User: The target is the FA72A protein from Amniota.

Target sequence: MSASSCTFEDRCVAVLCCRFCQQVLSSRGMKAVLLADTDIDLYSTDIPPSGTVDFIGSCYFTEICKCKLKNIACLKCGNIVGYHVISPCKPCLLSCNNGHFWMFHSQAVFGINRLDPSGVNVLLWGNLPDLEESTDEDMSCISEEEYIR

Starting minibinder: PDYVALMREAKGDRARERRVIRDLNREYFEEGLYDFDLYHEINQAMMREVGLSARELVELAKAQ

Modelled complex:
């Protein structure tokens, strides 16, 4: 199992906007840096930013680690803003800790931290409601038992 | 390459237009050349000088 698996509860949540046209691309951004090159800032998100981006180009592989990627572009201005990790290579899968596969280049996208409902603190990933809050099963899977059969 | 000039010559021929955009995007994002400011200027020049819309640029860039 991935180690503590994507429990980035205290990371800030950001609204991601295209730097060139200010189109909101995602309301669930997390700031990151690449381990291989900390001069490269990225934002990531956990769900597809549908409706605001689309895939462009062919899939390609990174030079260093051979992850399979596909670029995404802002639908309002046409600029490439990031990429989707179609198929992570094994080393990246084992070292990628937040579990996000949608990436935005910080040179093409900027983030604005969201505030929590009190207006005093920034909104954190641990404060986000579950995307499937409408289902009841979530409360039973964590604490009690035993899903092993 | 001068991508705006290539696109101007390609205008009206969808296959050539797709090739220009594919080559531009490959150079800047698939071959590791990440000059986002220059890429943006090229896109804006295509929209301004050749008359392409942002949606047309995205549609030309989609893999089919």
């Amino acid at each position: 199992m991935s180690a503590s698996s994507c429990t980035f509860e205290d990371r800030c949540v950001a609204v991601l906007c295209c730097r060139f046209c200010q189109q909101v691309l995602s309301s669930r951004g997390m700031k990151a840096v690449l381990l291989a090159d900390t001069d490269i800032d990225l934002y990531s998100t956990d769900i597809p930013p549908s409706g605001t981006v689309d895939f462009i180009g062919s899939c390609y592989f990174t030079e260093i680690c051979k992850c399979k990627l596909k670029n995404i572009a802002c639908l309002k201005c046409g600029n490439i803003v990031g990429y989707h990790v179609i198929s992570p290579c094994k080393p990246c899968l084992l070292s990628c800790n937040n579990g996000h596969f949608w990436m935005f280049h910080s040179q093409a996208v900027f983030g604005i931290n969201r505030l929590d409902p009190s207006g005093v603190n920034v909104l954190l990933w641990g404060n986000l409601p579950d995307l499937e809050e409408s289902t009841d099963e979530d409360m039973s899977c964590i604490s009690e038992e035993e899903y092993i059969r | 390459p001068d991508y705006v000039a290539l696109m101007r010559e390609a205008k009206g021929d969808r296959a050539r237009e797709r090739r220009v955009i594919r080559d531009l995007n490959r150079e800047y994002f698939e071959e590791g050349l990440y000059d986002f400011d220059l890429y943006h200027e090229i896109n804006q020049a295509m929209m301004r000088e050749v008359g392409l819309s942002a949606r047309e640029l995205v549609e030309l860039a989609k893999a089919q």

Advisor: Every structure and binding effect discussed here is a computer prediction, not a measurement.

User: Might the binder's K62M variant be expected to bind more poorly?

Advisor: Yes, poorer binding is expected. Methionine removes a positive charge near the binder's C-terminus, but neither design docks reliably, so no contacts explain the loss. The starting design remains the template, the best so far and the basis for further mutations.

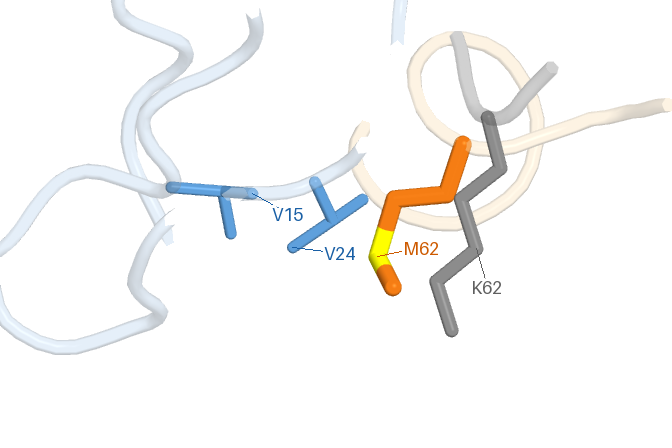
K62M near target V15 and V24, with the old binder overlaid on the new pose (old side chain gray, new orange, target residues blue). Here and below, any dashes link polar atoms that lie close in one sampled model; the discussion ignores those that don't recur across predictions.

User: Does A54L/A61G disrupt association with the target?

Advisor: Yes, predicted association weakens. Binder helix 4 gains a bulkier leucine and a flexible glycine. Glycine may loosen the helix, but without a dependable pose the cause is unclear.

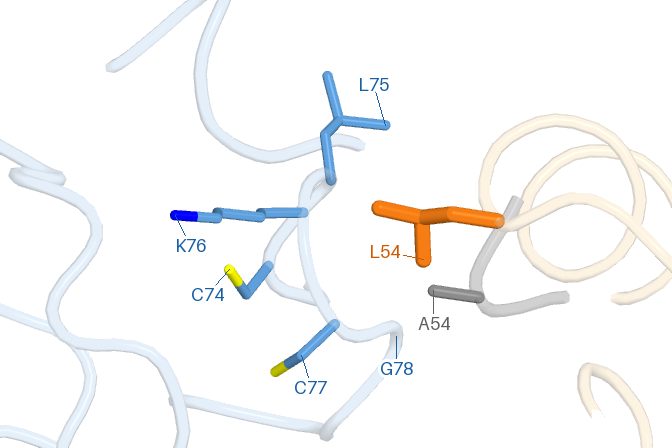
A54L beside target L75, K76 and C77.

User: Is the binder improved by F36S/N43Y?

Advisor: It appears not; modelled binding worsens. Helix 3 loses one aromatic ring and gains another, and the binder still finds no definite position on the target.

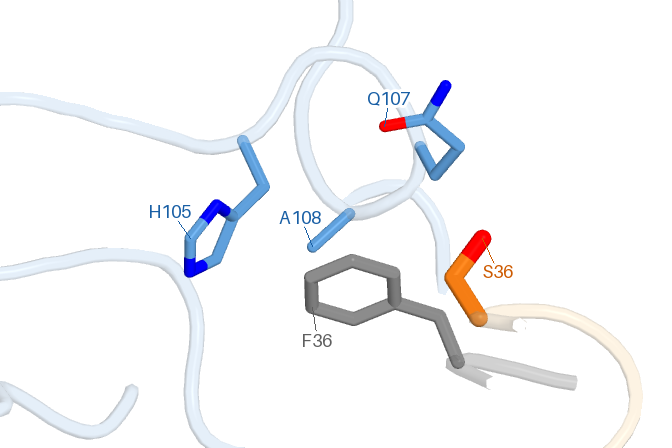
F36S with target H105, Q107 and A108.

User: Is binding better after F36Y/Y39Q, or not?

Advisor: Far better, in the prediction, and a clear pose emerges. On helix 3, Y36 rests against target F20, H105, Q107 and A108, while Q39 meets target N79 and hydrogen bonds to the I80 backbone. The hydroxyl and amide may suit this partly polar surface, though they arrive together and share the credit. This becomes the template.

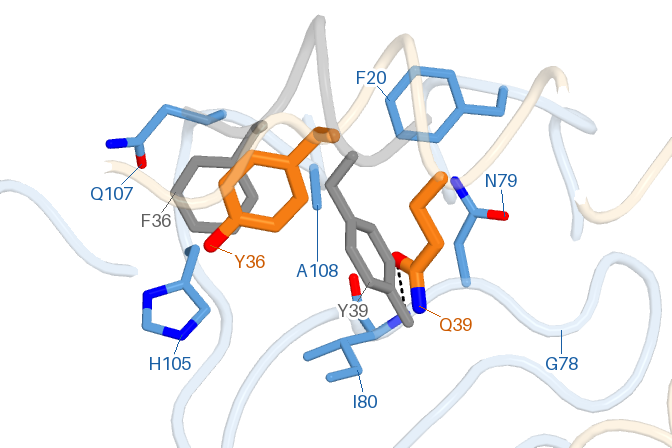
F36Y/Y39Q among target F20, N79, I80, H105, Q107 and A108.

User: Might Y36I/D37S/A61L be expected to bind more poorly?

Advisor: Yes, much poorer binding is expected, with no reliable pose. Isoleucine replaces the Y36 ring, serine replaces an aspartate that only grazes target F20, and leucine adds bulk where A61 lies against target I56 and makes a backbone hydrogen bond with G57. Either ring loss or crowding could be responsible.

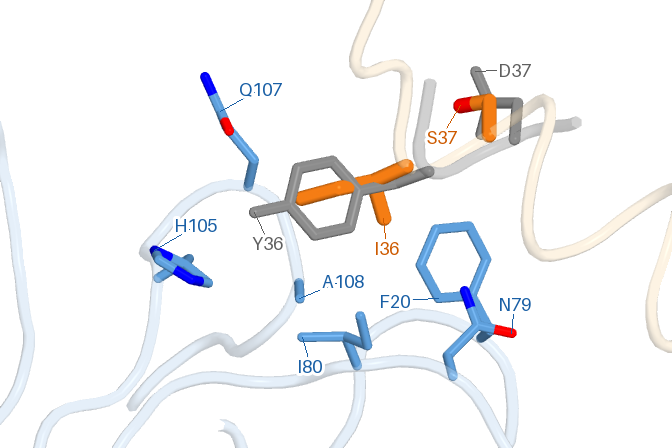
Y36I/D37S near target F20, H105 and Q107.

User: Does Q39Y disrupt the association?

Advisor: Yes, severely, according to the prediction. Restoring tyrosine removes the glutamine that engages target N79 and I80, and docking becomes uncertain. In this background Q39 is needed, and F36Y alone is insufficient.

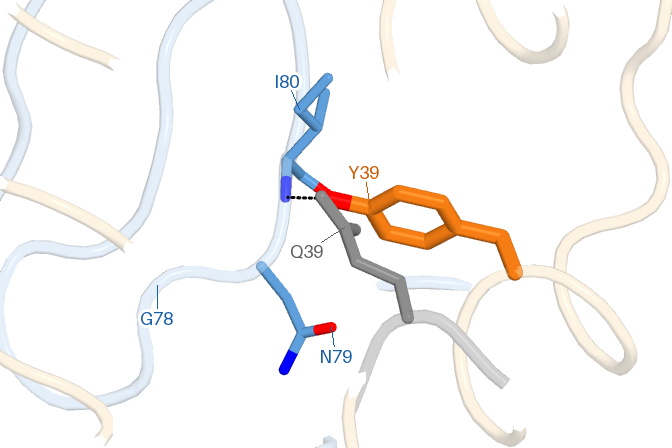
Q39Y beside target G78, N79 and I80.

User: Is the binder improved by A63P?

Advisor: It appears so; predicted binding strengthens. This residue in the binder's terminal loop shifts its contact from target S58 to G57. Proline restricts the backbone and may steady the tail against that target loop. A63P joins the template.

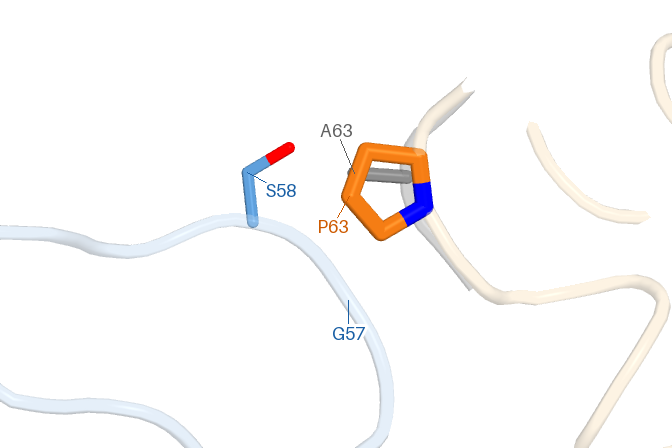
A63P with target G57 and S58.

User: Is binding better after R55W/K62N, or not?

Advisor: Not better; computed binding is about unchanged. W55 only brushes target L75, against which R55 rests, and N62 trades a salt bridge with target D54 for a hydrogen bond to the G57 backbone. Binder V58 shifts from target L75 to I56, while Q39 loses packing against target I80 and A61 loses its backbone hydrogen bond. Gains and losses may cancel, and the template stays.

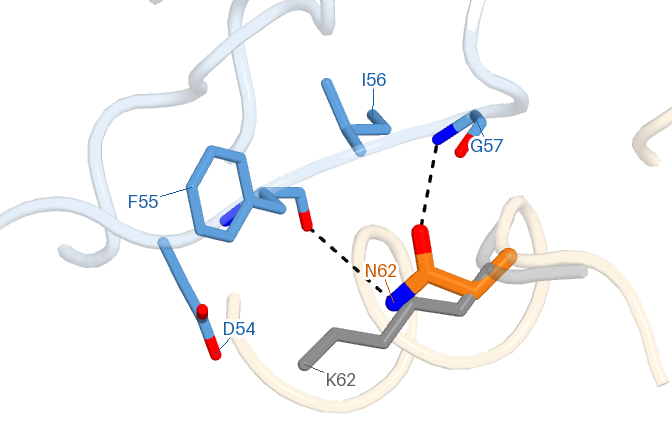
K62N near target D54 and G57.

User: Might A54P be expected to bind more poorly?

Advisor: Yes, poorer binding is expected. Alanine and proline both sit against target K76 and C77, so the contacts do not explain the decline.

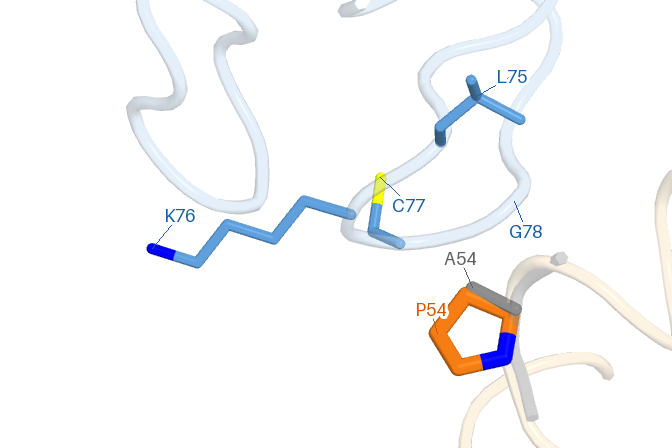
A54P beside target K76 and C77.

User: Does Y36L/A54L disrupt the association?

Advisor: Yes, modelled association falls sharply, and no trustworthy pose remains. One leucine replaces the ring lying against target F20, H105, Q107 and A108; the other enlarges the residue facing target K76 and C77. Both aliphatic replacements for Y36 fare badly, suggesting a need for a ring, although neither comes alone.

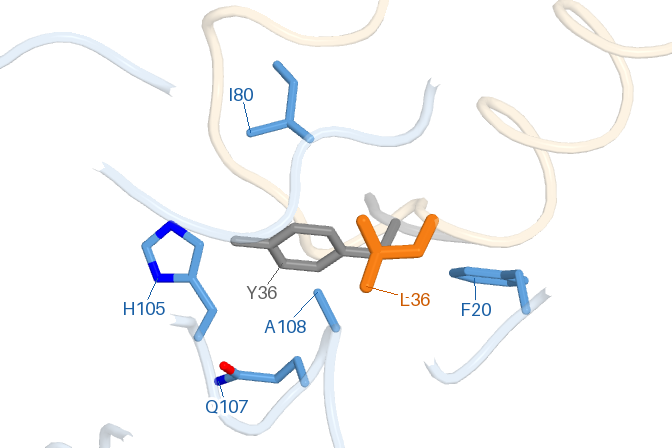
Y36L with target F20, H105, Q107 and A108.

User: Is the binder improved by E17M/Q39Y/A54P?

Advisor: It appears so; predicted binding improves, and all three enter the template. Y39 keeps glutamine's contacts with target N79 and I80, including the backbone hydrogen bond, and P54 keeps alanine's. Position 17, in helix 2, has no lasting target contact before or after, yet that helix gains packing: binder N25, F29 and E30 against target I80, H105 and Y60, respectively. Q39Y and A54P each hurt alone in earlier templates, so their effects seem to depend on the surrounding sequence.

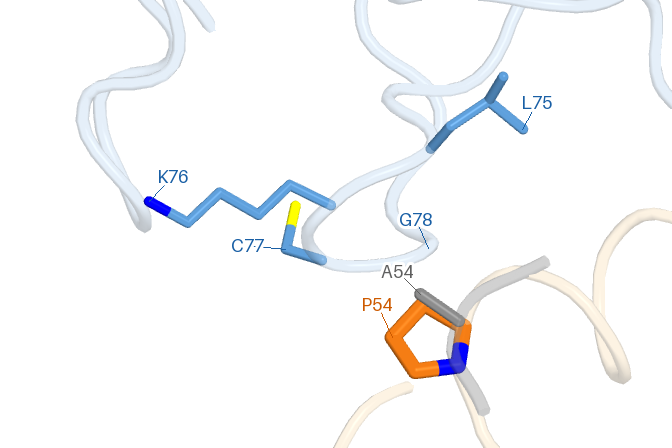
A54P, within E17M/Q39Y/A54P, near target K76 and C77.

User: Is binding better after Y39I/P54F/R55Y, or not?

Advisor: It is predicted to be far worse, with no settled pose. The mutations replace binder residues that meet target N79 and I80, K76 and C77, and L75, respectively. Two new rings may crowd this target loop, but no single mutation can be blamed.

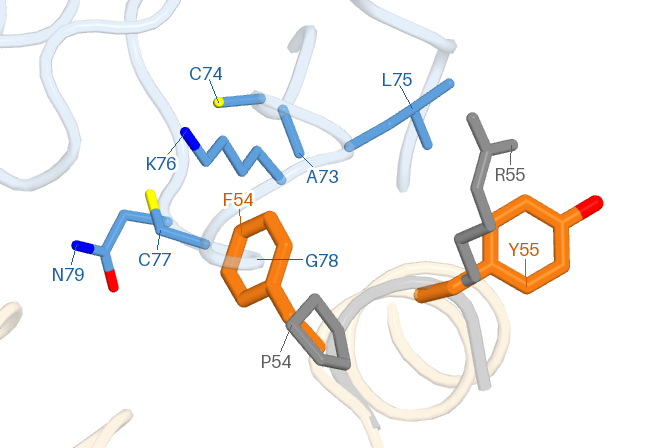
P54F/R55Y, overlaid on the earlier design's pose, by target L75, K76 and C77.

User: Might V58S/K62R/P63T be expected to bind more poorly?

Advisor: Yes, weaker binding is expected. V58 nestles against the hydrophobic target residues I56 and L75, whereas the small, polar serine only skims the surface. R62 preserves the salt bridge with target D54, but T63 loses proline's contact with target G57. The lost packing probably outweighs new contacts from binder M47, P54 and L57 to target G78.

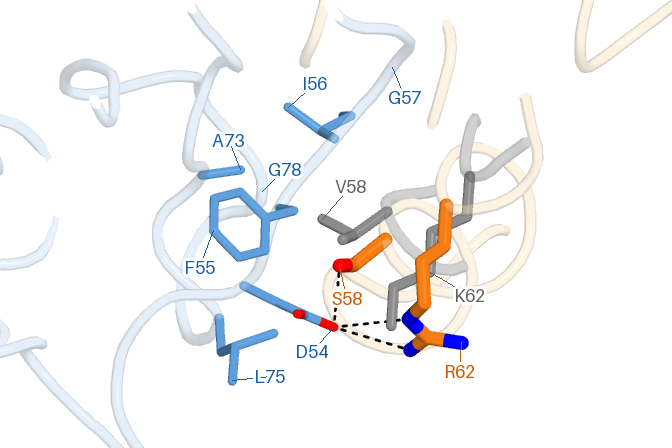
V58S/K62R with target D54, I56 and L75.

User: Does Y36F/Y39D/P63A disrupt the association?

Advisor: Yes, computed association weakens. In the current template, both tyrosines hydrogen bond to the target's I80 backbone, and both bonds disappear. F36 still lies against target Q107 and A108 and adds H105, but the short D39 scarcely reaches target N79 and I80, and A63 only grazes target G57 and S58. Binder N43 also loses its hydrogen bonds, and F29 leaves target H105. New packing around target G78 and N79 apparently fails to compensate.

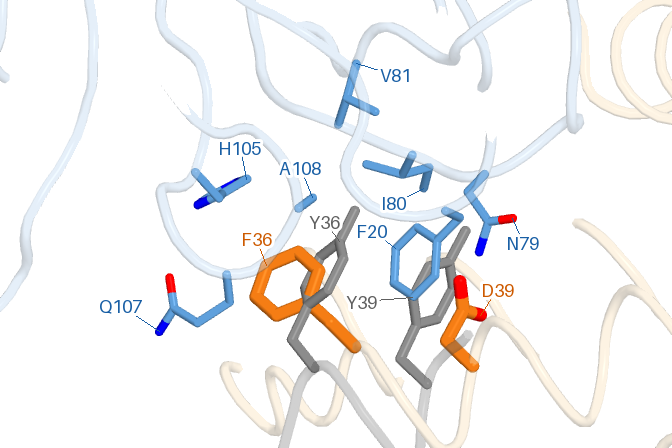
Y36F/Y39D among target N79, I80, H105 and Q107.

User: Is the binder improved by P54I?

Advisor: It appears not; predicted binding worsens greatly. Isoleucine still meets target K76 and C77 and, along with binder L57, reaches target G78. However, R55 loses target L75 and V58 loses target I56. The larger, branched side chain may push helix 4 away from its hydrophobic patch.

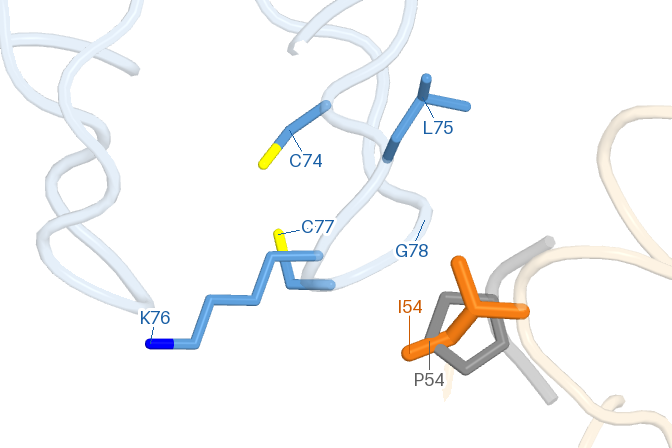
P54I beside target K76, C77 and G78.

User: Is binding better after F29A/P54V, or not?

Advisor: It is much worse, as modelled. F29 spans target I80 and H105, while alanine merely brushes target N71. V54 adds target L75 to proline's contacts, and H40 and V58 gain packing, but Y39 loses its hydrogen bond to target I80, and N43 and Q44 lose theirs to target N79. The missing ring, branching at position 54, or both may be responsible.

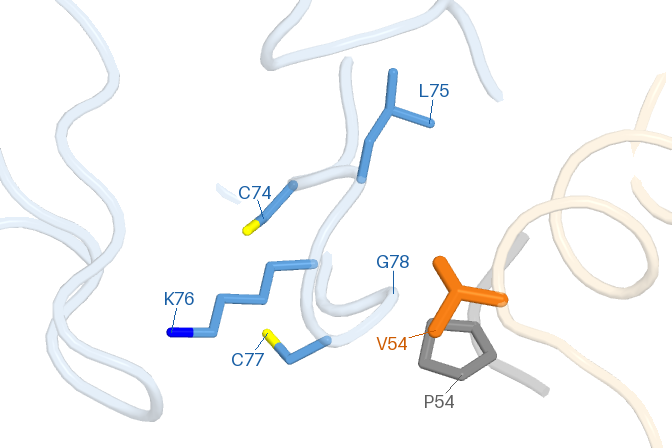
P54V with target L75, K76 and C77.

User: Might Y36F alone be expected to bind more poorly?

Advisor: No; predicted binding is similar. Phenylalanine gives up the hydrogen bond to target I80 but keeps Q107 and A108 and adds H105, while binder H40 gains contact with target N79. Here the ring seems to matter more than its hydroxyl, which points to Y39D or P63A as the cause of the earlier triple mutation's decline. The template keeps Y36.

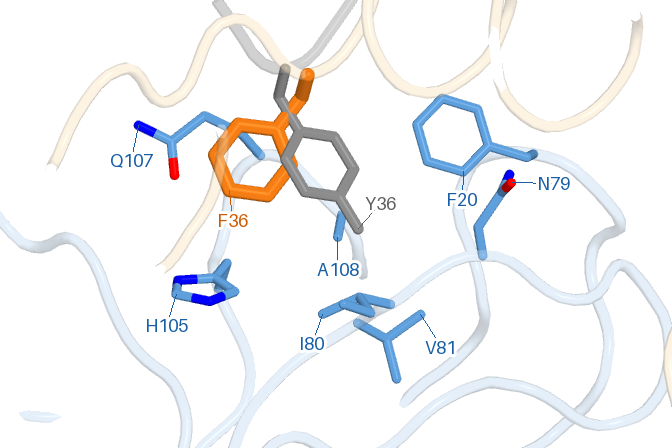
Y36F near target I80, H105, Q107 and A108.

User: Does E30G/M47E/K62D disrupt the association?

Advisor: Yes, the predicted disruption is large, and the binder no longer docks reliably. G30 removes the side chain that meets target Y60, E47 puts a charge where methionine grazes target C77 and G78, and D62 reverses the charge paired with target D54. Repulsion is plausible, since K62N removes that salt bridge in a variant that fares about as well as its template, but all three mutations may contribute.

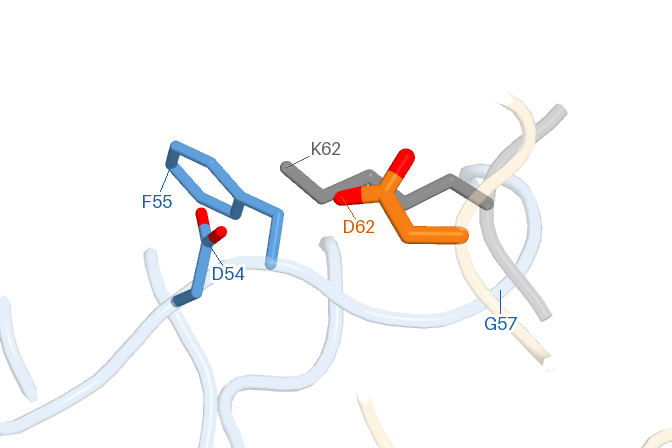
K62D with target D54, F55 and G57.

User: Which design is best overall?

Advisor: The template carrying E17M/F36Y/A54P/A63P, with position 39 back at its original tyrosine. It has a confidently modelled interface and is predicted to bind far better than the start.

Final sequence: PDYVALMREAKGDRARMRRVIRDLNREYFEEGLYDYDLYHEINQAMMREVGLSPRELVELAKPQ

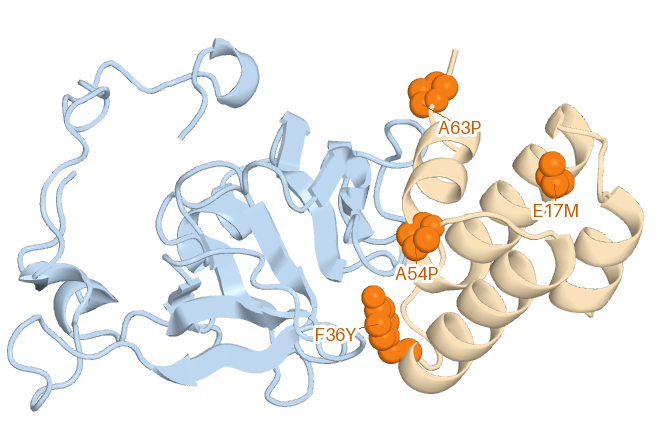
The final complex, with the target pale blue, the binder pale orange and side chains that differ from the start as orange spheres.

User: What does this target want from a binder?

Advisor: The predictions favor aromatic packing around target I80, H105, Q107 and A108, supplied by binder F29 and either tyrosine or phenylalanine at 36. Beside this, binder Y39, N43 and Q44 hydrogen bond to the target loop from C77 to I80. Position 39 seems to need a long hydrogen-bonding side chain, glutamine or tyrosine depending on the background. Binder N25, E30 and H40 add packing against target I80, Y60 and F20.

Along helix 4 and the tail, they favor a compact residue at 54 (alanine or proline, again depending on context), hydrophobic V58 against target I56 and L75, small A61 and rigid P63 beside target G57, and a positive or neutral polar residue at 62 near target D54.

They disfavor bulky or branched residues at binder position 54, most clearly isoleucine. Less certainly, since the evidence comes from combined mutations, they also argue against removing the rings at 29 and 36, putting serine at 58, or placing acidic residues at 39 and 62.